The target is the ribonuclease VapC from Rhizobiaceae.

Target sequence: MFYIDTSALIALLVGETSVERVLDWFAKNGDRRTLVSEWTITEFSSALSVKARHERMPQELRQLALAGFNRMASQSLEILPIFSRHFVAAARLADDIDVGLRSGDALHLAVAMEAGAEIITLDKRFASAANALGGRSILL

Starting minibinder: MEIKDINFKALKHMTQEERKKYLREIEELLIEAKRKLKREIESGDVSPEELERAEGDVMFLQILADEGAFFVEKYGILDRRERERQ

A model of the two together, with the target as the first chain:
Amino acid sequence: MFYIDTSALIALLVGETSVERVLDWFAKNGDRRTLVSEWTITEFSSALSVKARHERMPQELRQLALAGFNRMASQSLEILPIFSRHFVAAARLADDIDVGLRSGDALHLAVAMEAGAEIITLDKRFASAANALGGRSILL
Amino acid sequence: MEIKDINFKALKHMTQEERKKYLREIEELLIEAKRKLKREIESGDVSPEELERAEGDVMFLQILADEGAFFVEKYGILDRRERERQ
């Protein structure tokens, strides 16, 4: 099982340069379940908004990306629910001052570890932090 | 068309009609993959590895269809905006 993070989803739905790396991953590994979480829904909208503002993205393209995410999540991904235990586990992961895991990434890691999933990410810092905390991650 | 031949960068240089045709070809591959998976489940005679591969093909083609739909619309929007700037 794989847990795909928001960086790879943004690449699939808006970024042209990195999209091939993510698609190549799915071509080689498409026989495994791909997970996201309820946190991913919020984080994707936020990350897209930031990117749209910085790049002066036309509103039509932003709305297209949001619709594309919703379609992909309903047809190709499994959305894991988030419960209070995930927030508690995430807080414990974020407590490691040497790793310095950001709260949003800690929540992803907590959900992925409970599911026994490998994290698929384009974010080098998150991949390193996940591995250091006993998770499994693959940097694309 | 085969899965390995799919290249969304090629859509940039197509007309919108050509892009939609390209997407329909991907969608046809997805339909065929779903039919194959259904037959393998119903027969019960396939290996676990064969079944996993068929499931993976459906999942990957669904992702490609979703990406294709996104890029078709994206390039349509970009083409329209370029015409309006000229």

All structures and outcomes here are computed predictions, judged at the binding interface, and none has been measured.

## Variant 1: D66N

The binder's Asp66, on helix 3, lies against the target's Arg71 and hydrogen-bonds to its Ser76. With asparagine here, the modelled interface is about the same, so the starting sequence remains the working design. Asn66 bonds to the target's Gln75 instead, probably an even trade of polar partners.

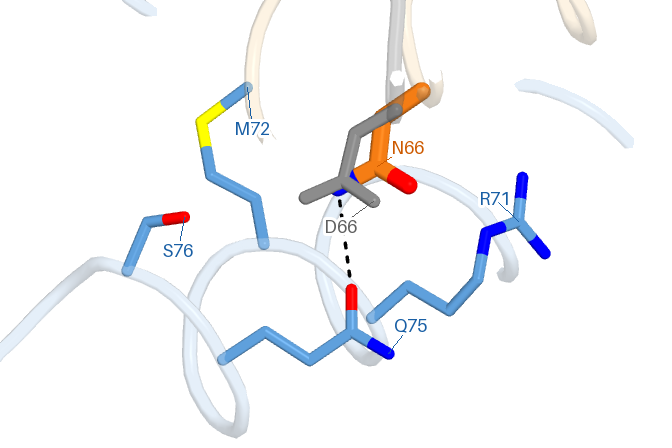
D66N beside target Arg71, Gln75 and Ser76, with the old side chain gray, the new one orange and target residues blue. Each close-up shows one of several predicted models, with close polar atoms joined by dashes; some don't hold up in repeat predictions, and the text doesn't count them.

## Variant 2: E73G

This mutation removes the side chain of binder Glu73, which rests on target Leu64. The modelled interface holds steady. Gly73 hardly reaches that leucine, suggesting that the glutamate's contact is worth little.

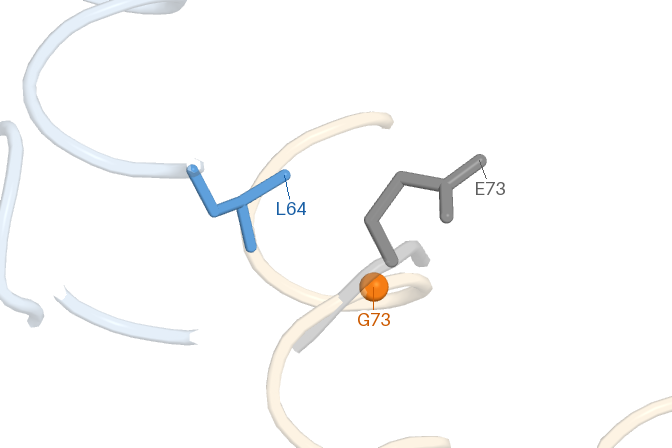
E73G next to the target's Leu64.

## Variant 3: R81A

Alanine replaces the binder's Arg81, which leans on target Pro58 from near the end of helix 3. The modelled interface deteriorates. The binder can no longer be placed reliably, so the cause is uncertain, but a methyl group may be too short to reach the proline.

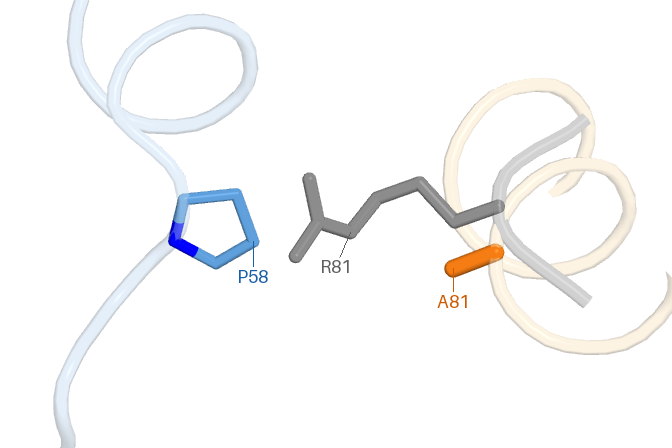
R81A with target Pro58.

## Variant 4: F70K+R80A

The binder's Phe70 sits among target Leu13, Leu64 and Ala65, while its Arg80 forms a salt bridge with target Glu60. Changing them to lysine and alanine makes the modelled interface deteriorate, and no dependable pose emerges. A charge in a nonpolar patch, the missing salt bridge, or both could be responsible.

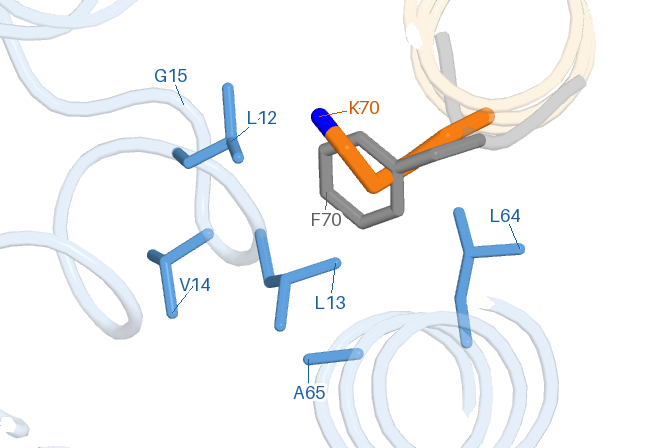
F70K among target residues including Leu13, Leu64 and Ala65.

## Variant 5: F71W+R81K

Binder Phe71, which only grazes target Glu16, becomes tryptophan, and binder Arg81, on target Pro58, becomes lysine. The modelled interface changes little, and neither mutation is kept. Trp71 meets the target's Gly15, while Lys81 retains the proline contact and pairs with target Glu60. Given the alanine result, position 81 seems to need a long, perhaps positive, side chain.

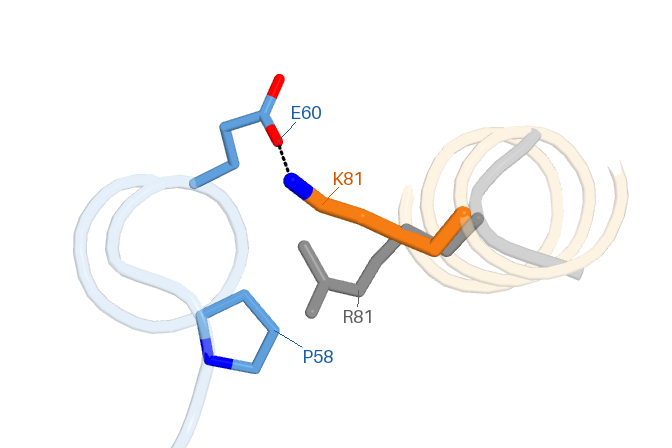
R81K near the target's Pro58 and Glu60.

## Variant 6: Y75R

Arginine takes the place of binder Tyr75, which has no consistent contact with the target. The modelled interface stays level. Arg75 finds no partner either, and a distant salt bridge from binder Lys9 to target Glu20 disappears at no evident cost.

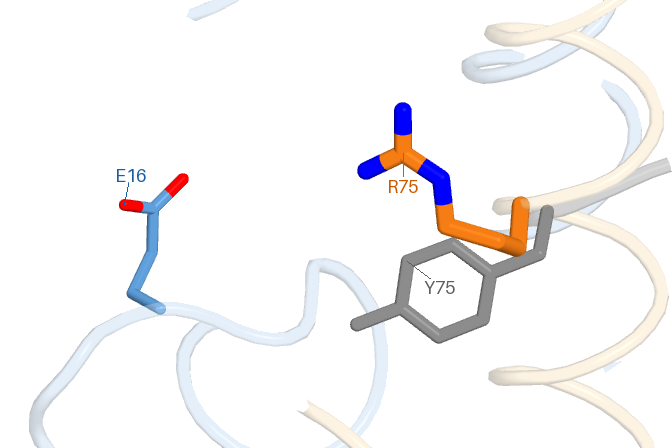
Y75R shown with target Glu16.

## Variant 7: F70D

Here the binder's Phe70 changes alone, with aspartate replacing the ring that touches target Leu13, Leu64 and Ala65. The modelled interface deteriorates, leaving the binder's placement uncertain. Burying a carboxylate means stripping away its water, a cost these hydrocarbon side chains probably cannot repay.

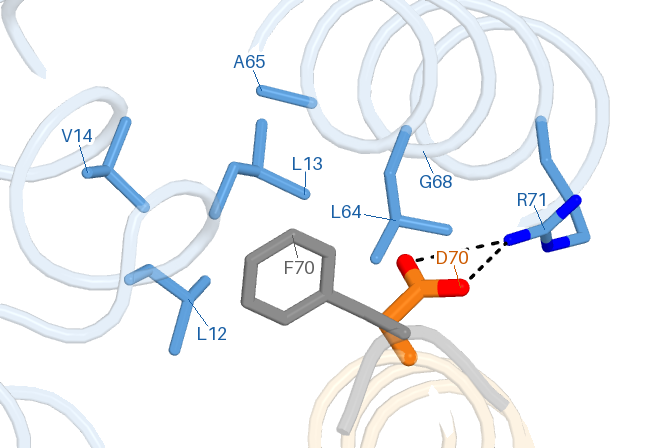
F70D and the target surface around Leu13, Leu64 and Ala65.

## Variant 8: F70G+K74A

Glycine removes the same binder ring, and alanine shortens binder Lys74, which forms a salt bridge with target Glu16 and touches target Leu61. The modelled interface deteriorates. There is no trustworthy pose to inspect. Lost nonpolar packing is a plausible cause, as is glycine's tendency to loosen helices, but the two mutations cannot be separated.

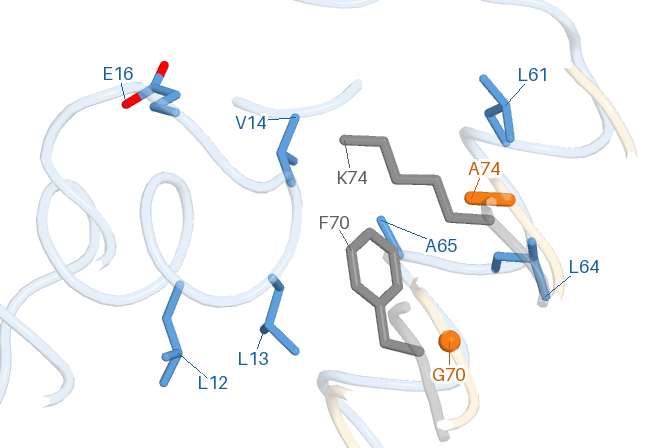
F70G+K74A with target Leu13, Glu16, Leu61, Leu64 and Ala65.

## Variant 9: E73F

Binder Glu73, lying against target Leu64, now becomes phenylalanine. The modelled interface deteriorates, and the prediction settles on no clear arrangement. Since glycine is tolerated here, the trouble is more likely the ring's bulk than the loss of glutamate. A nearby leucine does not guarantee room for a large hydrophobic group.

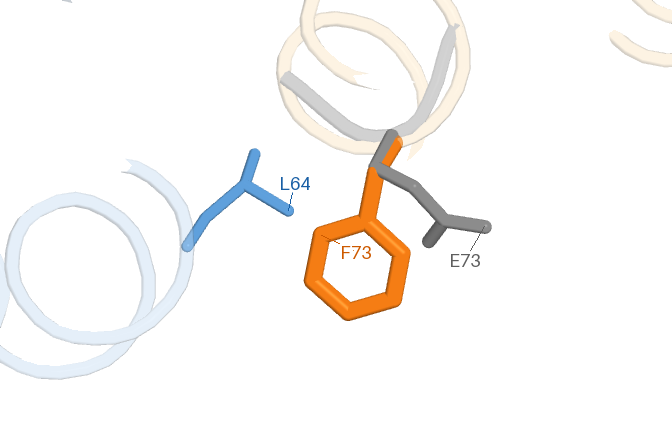
E73F laid onto the working design's pose, beside target Leu64.

## Variant 10: Y75L

The binder's Tyr75, without a regular target partner, is changed to leucine. The modelled interface is essentially unchanged, and Leu75 also makes no lasting contact. Tolerance of aromatic, charged and aliphatic side chains suggests a position outside the binding surface.

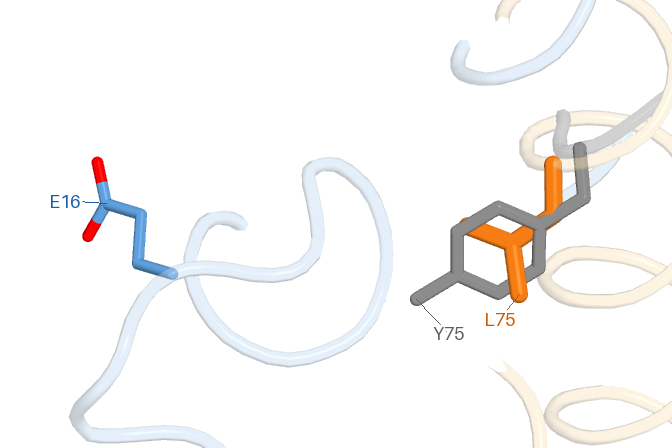
Y75L shown with the target's Glu16.

## Variant 11: M59I

Binder Met59 lies along the target's Arg32 and Arg33. Substituting isoleucine leaves the modelled interface much as it was. The shorter, branched residue only brushes target Gly30 and Ser76, so the methionine's packing appears dispensable.

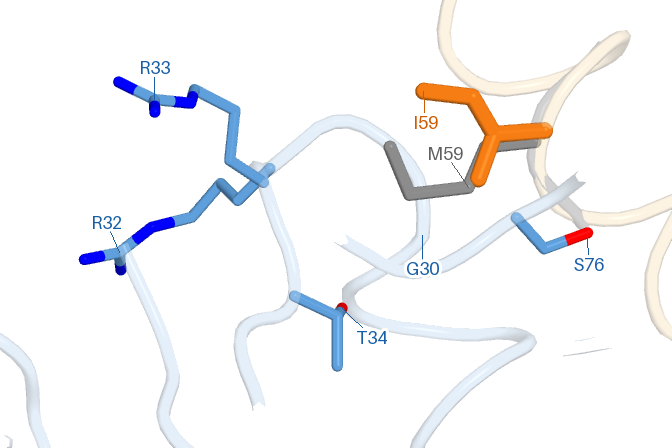
M59I near target Gly30, Arg32, Arg33 and Ser76.

## Variant 12: E67L

Leucine replaces binder Glu67, which presses against target Leu12. The modelled interface improves greatly, and E67L enters the working design.

Leu67 keeps that contact and adds target Met72. The likely reason for the gain is that a nonpolar side chain can be buried between these hydrophobic residues without the cost of dehydrating a charge. Other contacts shift too. Binder Phe60 leaves target Phe26 for Gly30 and Asp31, making a backbone-to-backbone hydrogen bond with Gly30, while binder Gln62 loses its hydrogen bond to target Gln75.

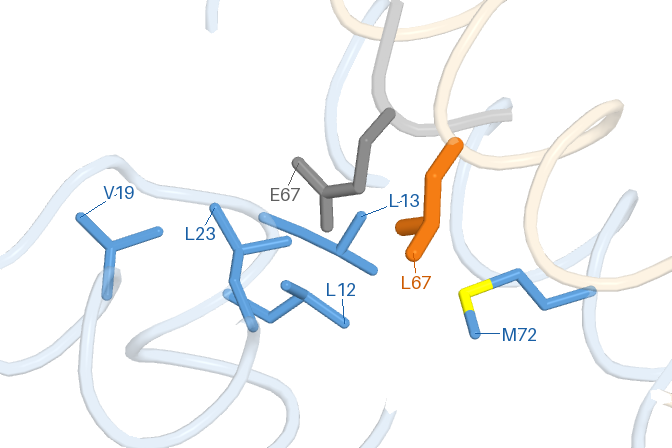
E67L among the target's Leu12, Leu13, Val19, Leu23 and Met72.

## Variant 13: F60L+D66W

Binder Phe60 now covers target Ala27, Gly30 and Asp31, and binder Asp66 has a salt bridge to target Arg71 and hydrogen bonds to Gln75 and Ser76. With leucine and tryptophan in their places, the modelled interface deteriorates sharply. Leu60 merely skims the target, and Trp66 rests on Arg71 without any of the aspartate's polar bonds. Either loss could explain the result, and both mutations are discarded.

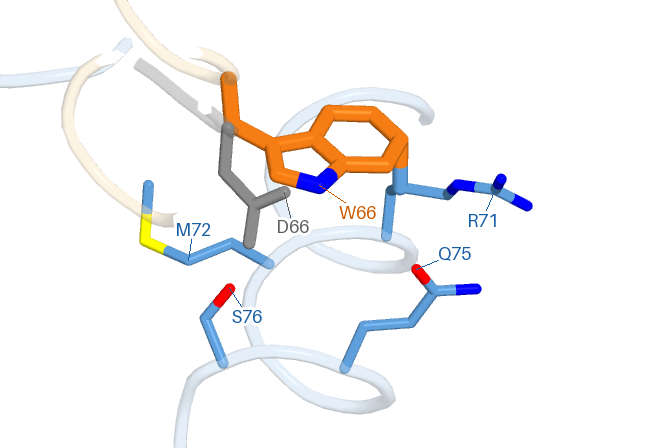
D66W facing target Arg71, Met72, Gln75 and Ser76.

## Variant 14: I63K

The binder's Ile63, in contact with target Phe26, Gly30 and Ser76, becomes lysine. The modelled interface improves, and the working design takes on I63K. Lys63 preserves those contacts and adds hydrogen bonds to the target backbone at Gly30 and Arg32. Lysine probably suits the site because its hydrocarbon stem packs as isoleucine does, while its amino tip reaches backbone carbonyls.

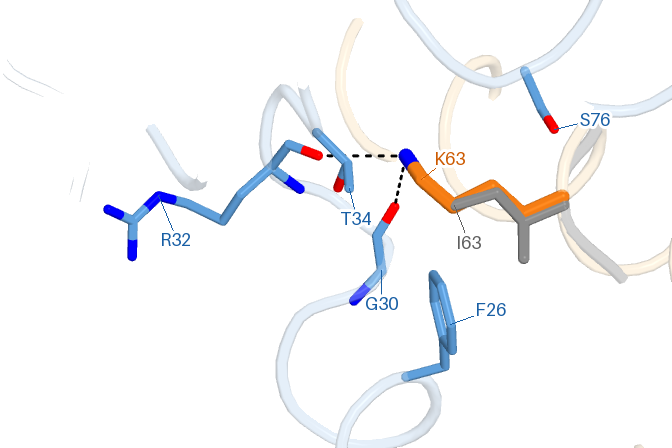
I63K with the target's Phe26, Gly30, Arg32 and Ser76.

## Variant 15: F8L+L64M

In the working design, Phe8 on helix 1 scarcely touches target Leu23, and the binder's own Leu64 has no stable target contact. When they become leucine and methionine, the modelled interface improves, and both mutations are carried forward.

Leu8 settles against target Leu23, while Met64 reaches target Phe26, as binder Leu67 now does too. A closer fit between nonpolar surfaces is the probable explanation, though neither mutation can be credited alone.

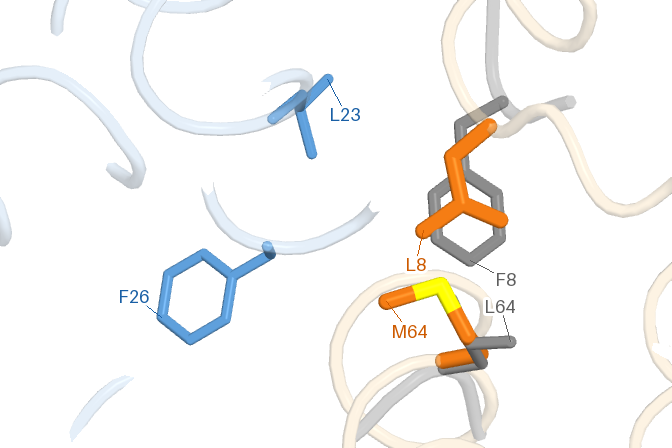
F8L+L64M beside target Leu23 and Phe26.

## Variant 16: Q62H+D66H

Histidines replace binder Gln62, which contacts target Gln75 and Ser76, and binder Asp66, which bonds to both of those and to target Arg71. The modelled interface shows no clear change, so the working design stands. His62 makes only glancing contact. His66 loses the salt bridge but keeps the hydrogen bonds, hinting that these matter more than negative charge.

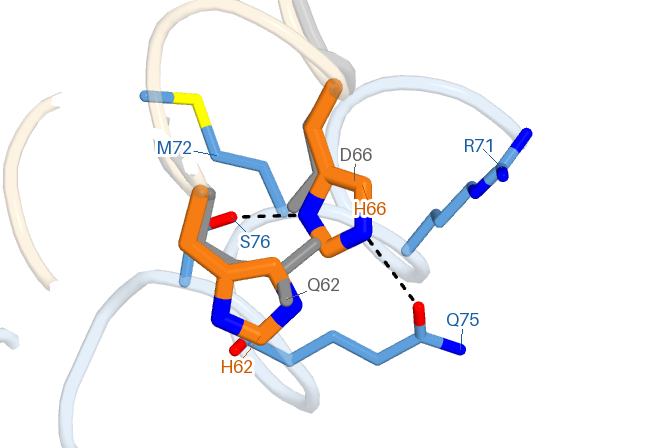
Q62H+D66H near the target's Arg71, Gln75 and Ser76.

## Variant 17: K9T

Binder Lys9 touches target Glu20 and Leu23 and now forms a salt bridge with target Asp24. With threonine, the modelled interface is about the same. Thr9 keeps the packing without the bridge, which may add little because water screens surface charges.

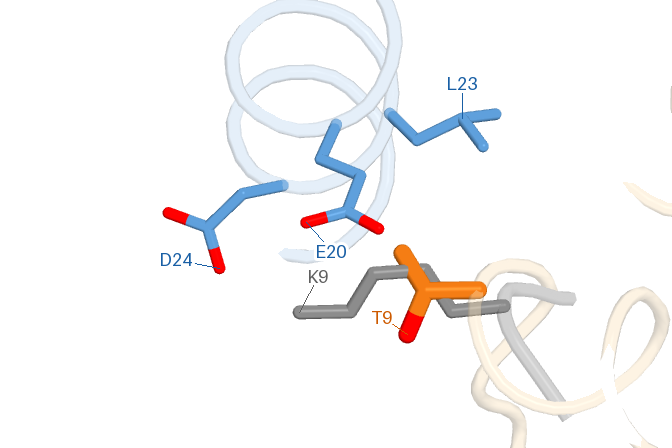
K9T with target Glu20, Leu23 and Asp24.

## Variant 18: F70W

Tryptophan enlarges the ring of binder Phe70, currently seated on target Leu13 and Leu64. The modelled interface deteriorates. Trp70 also reaches target Ala65, but binder Phe71 loses target Leu12, and binder Lys74 loses target Leu64. The larger ring seems to gain its contact at its neighbours' expense.

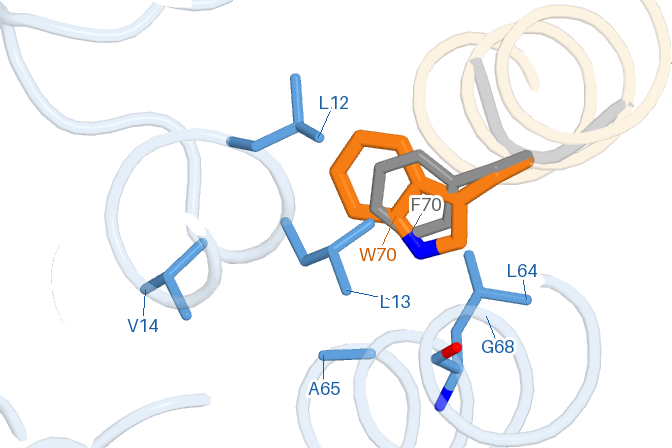
F70W amid the target's Leu12, Leu13, Leu64 and Ala65.

## Variant 19: K12G

Glycine replaces binder Lys12, a helix 1 residue with no persistent target contact. The modelled interface neither improves nor deteriorates appreciably, and the mutation is not kept. Gly12 likewise has no partner, and binder Phe71 slips off target Val19 without apparent penalty.

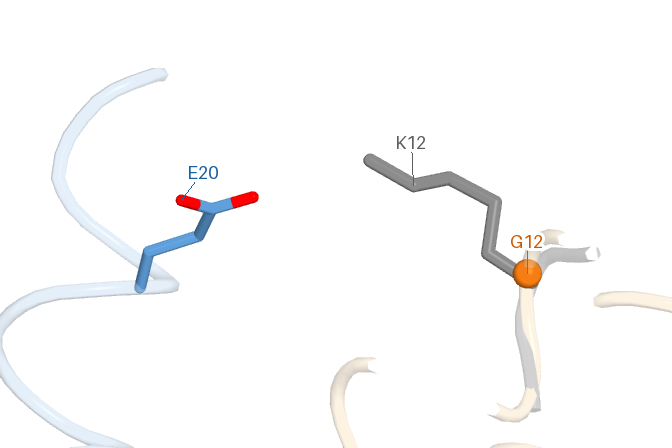
K12G shown with target Glu20.

## The resulting design

The best design overall carries F8L+I63K+L64M+E67L. Its modelled interface is greatly improved over the start and is predicted with confidence.

Final sequence: MEIKDINLKALKHMTQEERKKYLREIEELLIEAKRKLKREIESGDVSPEELERAEGDVMFLQKMADLGAFFVEKYGILDRRERERQ

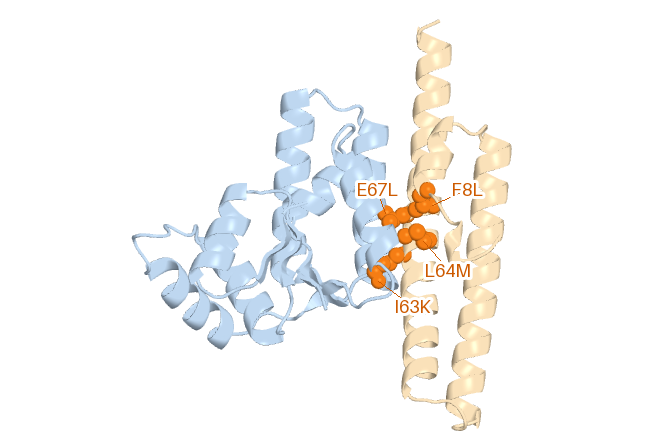
The whole final complex, with the target pale blue, the binder pale orange and the side chains that differ from the start as orange spheres.

## What this target wants

The predictions favor well-fitted nonpolar side chains on the target's hydrophobic surface. The clearest case is leucine at binder position 67, against target Leu12, Phe26 and Met72. Position 70 does best with phenylalanine, on target Leu13 and Leu64. Binder Leu8 and Met64 are favored as a pair, facing target Leu23 and Phe26.

Around this core, the models prefer lysine at binder position 63 to reach the target backbone, and a long side chain such as arginine or lysine at 81. They also support keeping Phe60 together with a residue at 66 that can hydrogen-bond to target Gln75 or Ser76. Binder positions 9, 12, 59 and 75 tolerate the substitutions tried.

The predictions disfavor an acidic residue at 67 or 70, a bulky ring at 73, tryptophan at 70 and alanine at 81.